User: The target is the copper chaperone CopZ from Mycoplasmatota.

Target sequence: MKKAEYDVIGMHCVSCSMGINNILKKTKGVSEVNVELGSSKVFITYDENAVNDKLIVDQVARLGYKAVKSKEL

Starting nanobody: EVQLQASGGGLVQPGGSLRLSCAASGIDTSRYPVSWYRQAPGKQREVVATIYPYGIIFYQDSVEGRFTISRDMAKNTVYLQMNSLKPEDTAVYFCNAHRHGSSSEQYWGQGTQVTVSS

The predicted pose of the binder on its target:
């Protein structure tokens, strides 16, 4: 399991954060999602054998937002 | 100038149906998240349903299976079809559009009252 932090460009509303949380929690291999609306950040815990950065970015893009990895933890 | 006009509220018996409409001008509802919120007396405003760009939809757990959010792109209008209404659904319903980018702007419609009572 790895942890990573993403900046989510455009995530400034409650409905934005709930959509991001929902789509990422439903992604296979993602075990935890923590969305910080105030900082526009998402923290995820995932199985590195099932999930890569491109998959996360692509899921967020399906909602119309852009995720940029800020940190691998 | 962005304007959202919410309509369709009313008084209905438990188990009944209502359809809320949010007609938008000045913003393209297909490019930004559009949500229905509700606020019951003495409670915090909560998200009920959101339709996102490209058509992904979120529902609050308590309404999933009963409420349907949809968009008519030709009319630039977002709907909330509310079926199997319960007294717990009684609230003022608001539509909201969030134009995200380098600056974040939220736009709110006026509220429309939904009352479910026997």

All structures and binding effects here are computed predictions, not experimental measurements.

What does P33Y+T50N do to the binder?

Reply: It is predicted to weaken binding. In the starting binder, Pro33 in CDR1 grazes target Tyr65, and Thr50 in CDR2 rests against target Ser15. The candidate cannot be placed reliably on CopZ, so its contacts are unknown, and neither change can be blamed alone.

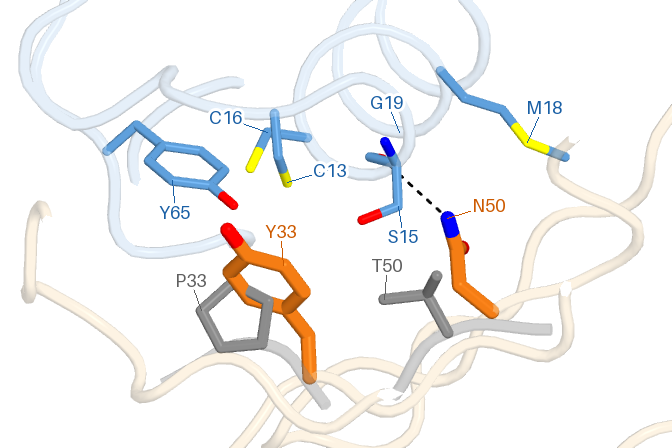
P33Y+T50N, with old side chains gray, new ones orange and target residues, including Ser15 and Tyr65, blue. Here and below, any dashes link polar atoms that lie close in one sampled model; a bond that most other predictions lack is treated as absent in the text.

User: What about F58I?

Reply: Predicted binding stays about the same. The binder's Phe58, in CDR2, lies against target Asn22. Isoleucine keeps the position hydrophobic without the ring, but where it would sit is uncertain. Phe58 stays.

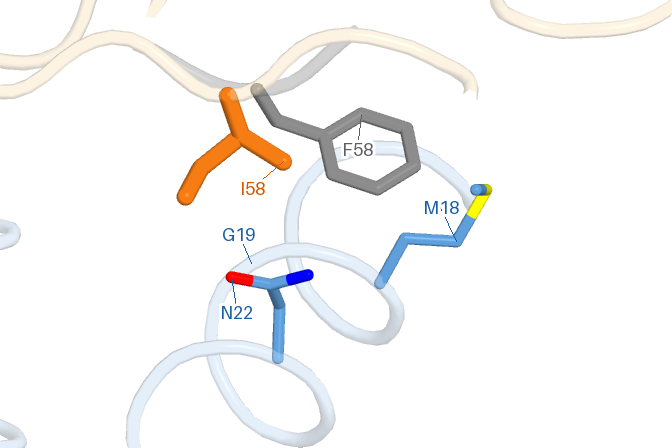
F58I beside target Met18, Gly19 and Asn22.

User: How does Y54K+R99G fare?

Reply: It makes little difference to predicted binding and is not kept. Binder Tyr54, in CDR2, only brushes target Ala61, Arg62 and Gly64, and lysine brushes the first two. Neither arginine nor glycine at CDR3 position 99 holds a steady contact. Elsewhere, gains and losses around target Ser15, Gly19 and Tyr65 may offset each other.

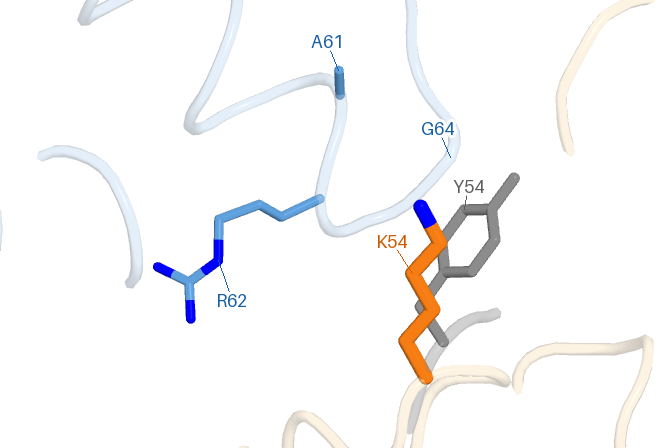
Y54K near target Ala61, Arg62 and Gly64.

User: And P33Y+I56W?

Reply: This pair is predicted to weaken binding. The binder's Ile56, in CDR2, sits against target Arg62 and Leu63, while its Pro33 skims target Tyr65. Two bulky aromatics might crowd the interface, but there is no dependable pose to confirm that. Both candidates containing P33Y fare worse, though neither isolates it.

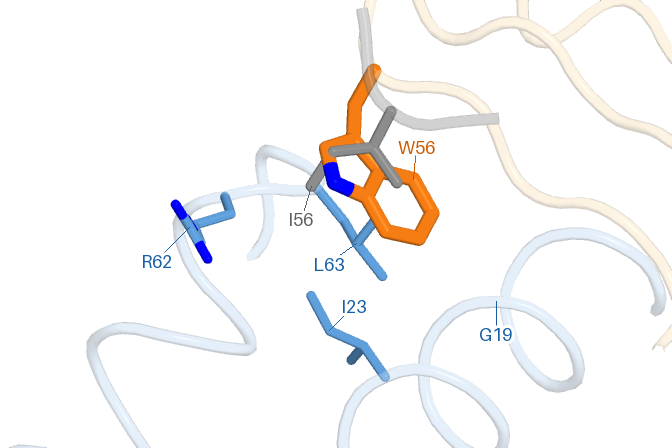
I56W with target Arg62 and Leu63.

User: What happens with S35R?

Reply: Binding is predicted to weaken. The binder's Ser35, in CDR1, hydrogen-bonds to target Ser15. Arginine can also donate hydrogen bonds, but it is charged and probably too long for a gap that serine spans. The resulting complex is too uncertain to check this.

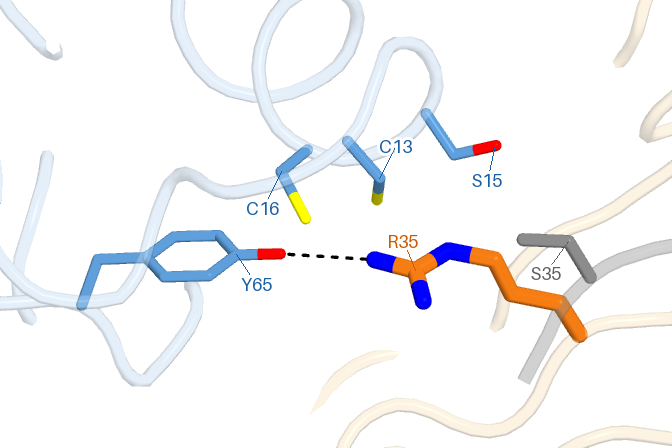
S35R near target Cys13, Ser15 and Cys16.

User: What is the effect of H100M+S104N in CDR3?

Reply: Predicted binding is essentially unchanged. Binder His100 lies against target Gly10 and Tyr65, and binder Ser104 against target His12. A flexible methionine and a polar asparagine bring no net benefit together, and their contacts are unresolved.

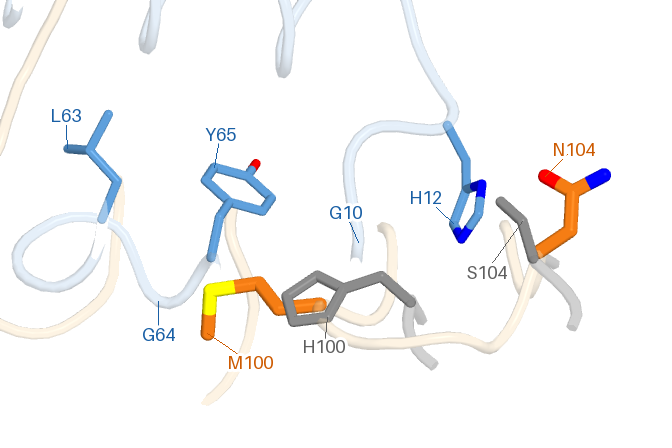
H100M+S104N with target Gly10, His12 and Tyr65.

User: And H100N by itself?

Reply: Again, predicted binding holds level. A small amide replaces the ring that meets target Gly10 and Tyr65, and no trustworthy pose emerges. The result suggests that histidine itself is not essential here.

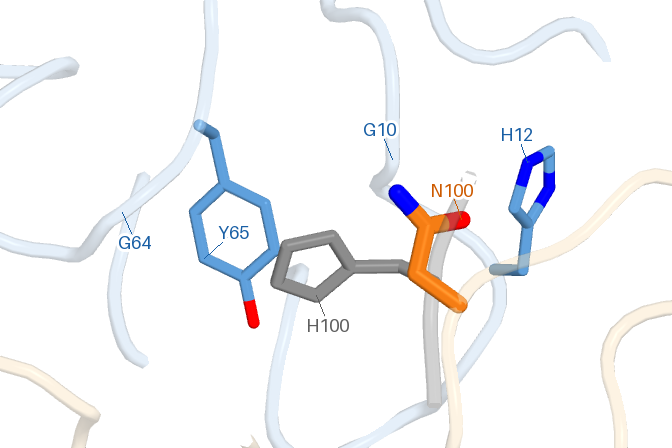
H100N near target Gly10 and Tyr65.

User: What does T50S+F58L do?

Reply: It is predicted to weaken binding. Binder Thr50 loses a methyl group beside target Ser15, and binder Phe58 loses its ring beside target Asn22. Trimming both may remove useful packing, but the new arrangement is unclear and their effects cannot be separated.

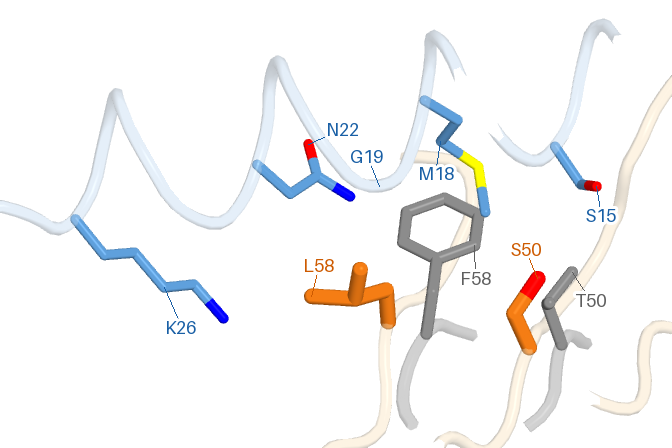
T50S+F58L with target Ser15, Met18 and Asn22.

User: How about Y52R?

Reply: The change is predicted to weaken binding. The binder's Tyr52, in CDR2, hydrogen-bonds to the backbone of target Ser15 and Gly19 and nestles against target Gly19, Leu63 and Tyr65. Flexible, charged arginine probably cannot reproduce that pairing of a rigid ring with a hydroxyl, though its own placement is unsettled.

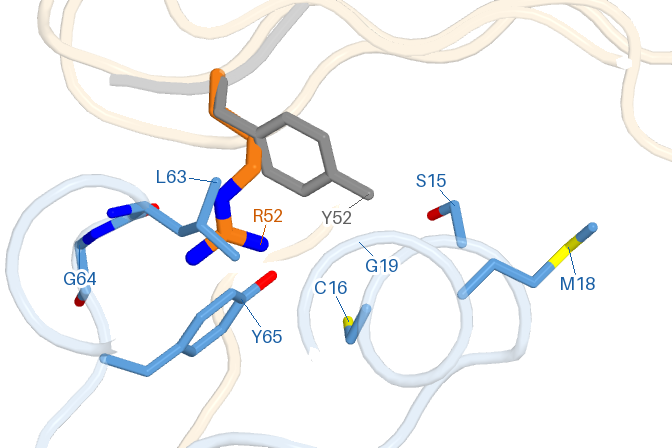
Y52R laid onto the earlier design's pose, with target Ser15, Gly19, Leu63 and Tyr65.

User: What comes of G101T+Q106M?

Reply: There is no appreciable shift in predicted binding. CDR3 position 101 makes no lasting contact as glycine or threonine, and methionine at 106 touches target Cys13 as the similarly sized glutamine does. The binder's framework Val47 loses contact with target Val14. Neither change is kept.

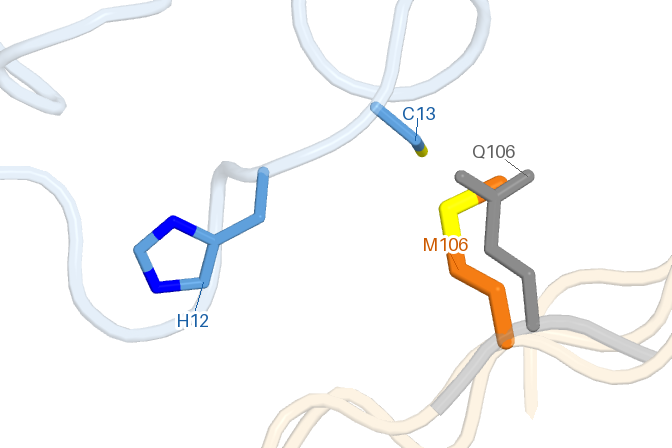
Q106M beside target His12 and Cys13.

User: And H100Y?

Reply: Predicted binding is about the same, so the starting nanobody remains the best design so far. Tyrosine keeps histidine's contact with target Gly10 but loses the one with target Tyr65. The larger ring alone offers no evident advantage.

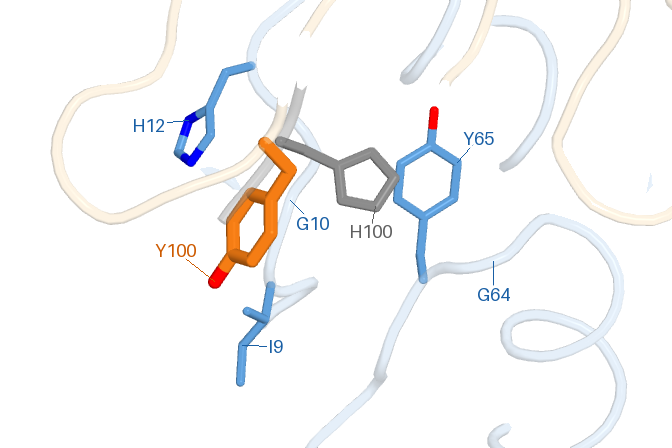
H100Y with target Gly10, His12 and Tyr65.

User: What does S104F do?

Reply: It is predicted to strengthen binding, making this the best design so far. Serine at this CDR3 position touches only target His12, whereas phenylalanine also reaches target Cys13. The broad ring plausibly covers more of that target loop.

Other contacts shift too and may contribute. Binder Tyr37, Tyr52 and His100 gain hydrogen bonds to target Ser15, Tyr65 and the Gly10 backbone, respectively. Meanwhile, binder Thr50 loses its packing with target Ser15, and binder Tyr52 lets go of target Gly19.

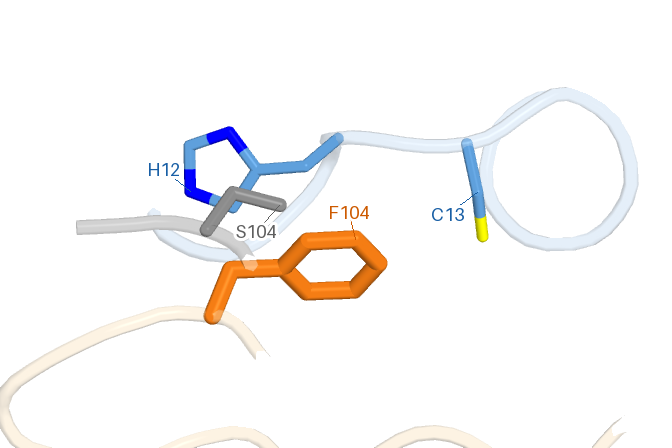
S104F beside target His12 and Cys13.

User: With Phe104 carried forward, how does H98Y+H100F fare?

Reply: This candidate is predicted to strengthen binding greatly and becomes the best design so far. In CDR3, His98 touches target Cys13 and Cys16. Tyr98 keeps those contacts, extends to target Gly10 and His12, and hydrogen-bonds to the Gly10 backbone. Binder Phe100 retains histidine's packing against target Gly10 and Tyr65 but loses its hydrogen bond to that backbone.

Binder Thr50 and Tyr52 recover their contacts with target Ser15 and Gly19. The recently gained hydrogen bonds from binder Tyr37 and Tyr52 disappear, as does a contact between binder Phe58 and target Gly19. Tyr98 may take over the polar role while Phe100 supplies nonpolar surface, but the credit belongs to the pair.

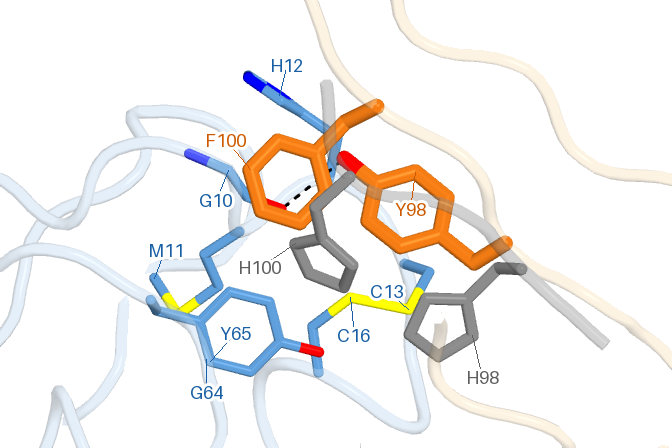
H98Y+H100F with target Gly10, His12, Cys13, Cys16 and Tyr65.

User: What happens when S35R+I56V is added to that design?

Reply: Binding is predicted to weaken sharply. The changes replace the serine that hydrogen-bonds to target Ser15 and shorten the side chain against target Arg62 and Leu63. No reliable pose results. S35R is a suspect because it is unfavorable alone in the starting binder, but valine's share is unknown.

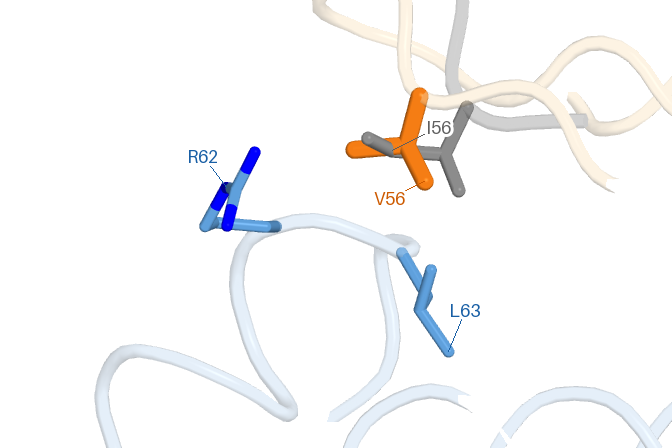
I56V beside target Arg62 and Leu63.

User: What about Y52K?

Reply: It is predicted to weaken binding greatly. Lysine has no ring to lay against target Gly19, Leu63 and Tyr65, and its mobile amine is probably a poor substitute for the hydroxyl at the target helix backbone. Its contacts cannot be assigned, but the result echoes arginine's.

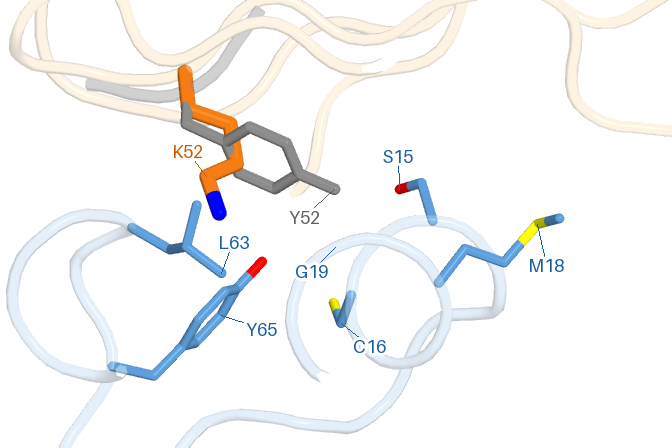
Y52K laid onto the earlier design's pose, near target Ser15, Gly19 and Tyr65.

User: And F100I?

Reply: This is predicted to weaken binding, so Phe100 stays. Phenylalanine meets target Gly10 and Tyr65, while isoleucine meets target Gly64 and Tyr65 in a shifted pose. Binder Tyr52 loses its hydrogen bonds to the backbone of target Ser15 and Gly19. New ones, from binder Thr50 to target Ser15 and binder Tyr52 to target Tyr65, apparently do not compensate. In this design, a flat ring may seat the binder better than a branched chain.

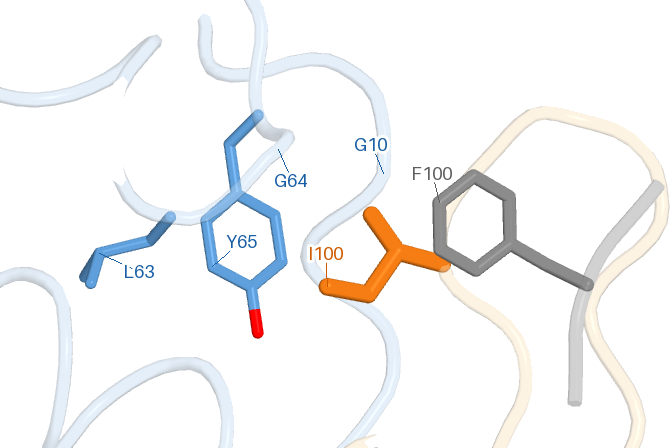
F100I with the old binder laid onto the new pose, showing target Gly10, Gly64 and Tyr65.

User: How does P53I fare?

Reply: It is predicted to strengthen binding and is carried forward in the best design so far. Pro53, in CDR2, only grazes target Leu63, whereas isoleucine settles against target Gly64. Neighboring binder Tyr52 also gains packing with target Ser15. Glycine leaves its backbone accessible, so a larger hydrophobic side chain may fit closely there. Releasing proline's backbone constraint could also help.

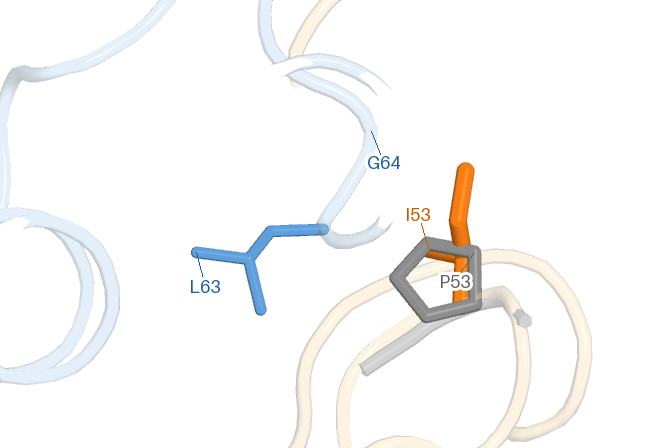
P53I beside target Leu63 and Gly64.

User: What does Y52N do?

Reply: The prediction is much weaker binding. Asparagine can form hydrogen bonds, but it is probably too short to reach the backbone of target Ser15 and Gly19 while covering target Leu63 and Tyr65, as tyrosine does. The candidate has no well-defined placement, and Tyr52 stays.

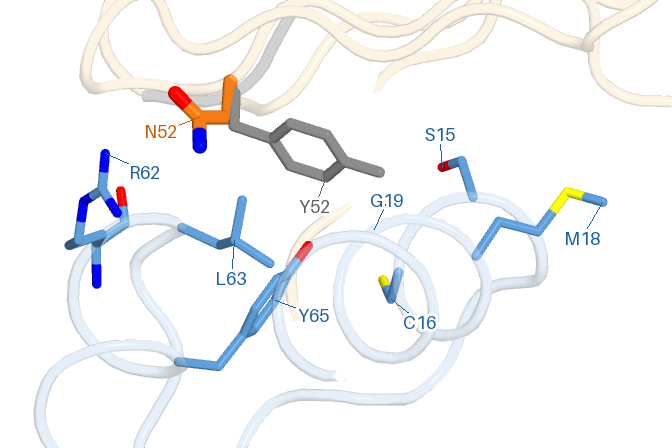
Y52N laid onto the earlier design's pose, with target Ser15, Gly19, Leu63 and Tyr65.

User: And F58I on the current design?

Reply: Here it is predicted to weaken binding greatly. Binder Phe58 rests against target Met18 and Asn22. Isoleucine touches both and adds target Gly19, so the contacts do not explain the loss. The same change is roughly neutral in the starting binder, a reminder that tolerance can depend on the surrounding sequence.

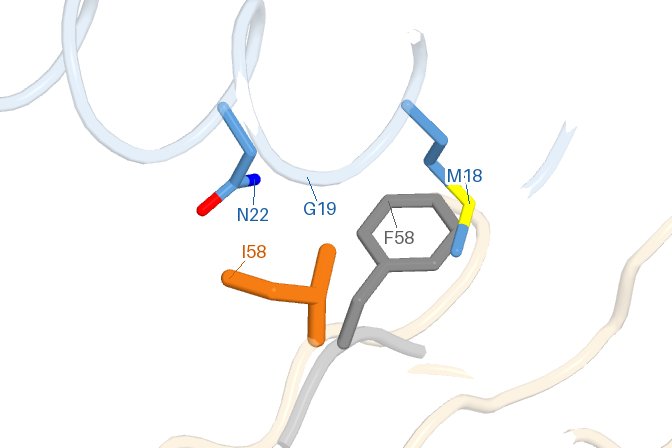
F58I with target Met18, Gly19 and Asn22.

User: Which design is best overall?

Reply: The one carrying P53I+H98Y+H100F+S104F. It is predicted to bind far more strongly than the start, with moderate confidence in the modelled interface.

Final sequence: EVQLQASGGGLVQPGGSLRLSCAASGIDTSRYPVSWYRQAPGKQREVVATIYIYGIIFYQDSVEGRFTISRDMAKNTVYLQMNSLKPEDTAVYFCNAYRFGSSFEQYWGQGTQVTVSS

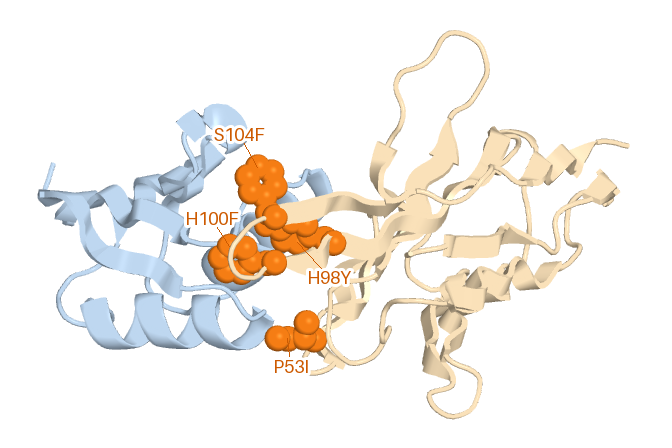
The whole final complex, with the target pale blue, the binder pale orange and side chains that differ from the start as orange spheres.

User: What does this target want from a binder?

Reply: The predictions favor aromatic CDR3 side chains over the target loop from Gly10 to Cys13. Binder Tyr98 combines packing with a backbone hydrogen bond, alongside Phe100 at target Gly10 and Phe104 at target His12.

In CDR2, they favor Tyr52, which hydrogen-bonds to the target helix backbone and lies against target Leu63 and Tyr65. Hydrophobic binder residues surround it: Ile53 at target Gly64, Ile56 at target Arg62 and Leu63, and Phe58 at target Met18 and Asn22. Target Ser15 appears to suit the binder's small, polar Ser35 and Thr50, with framework Tyr37 and Val47 also in contact.

The predictions argue against arginine at binder position 35, against arginine, lysine or asparagine at 52, and against trading the rings at 58 or 100 for isoleucine once the aromatic CDR3 is in place.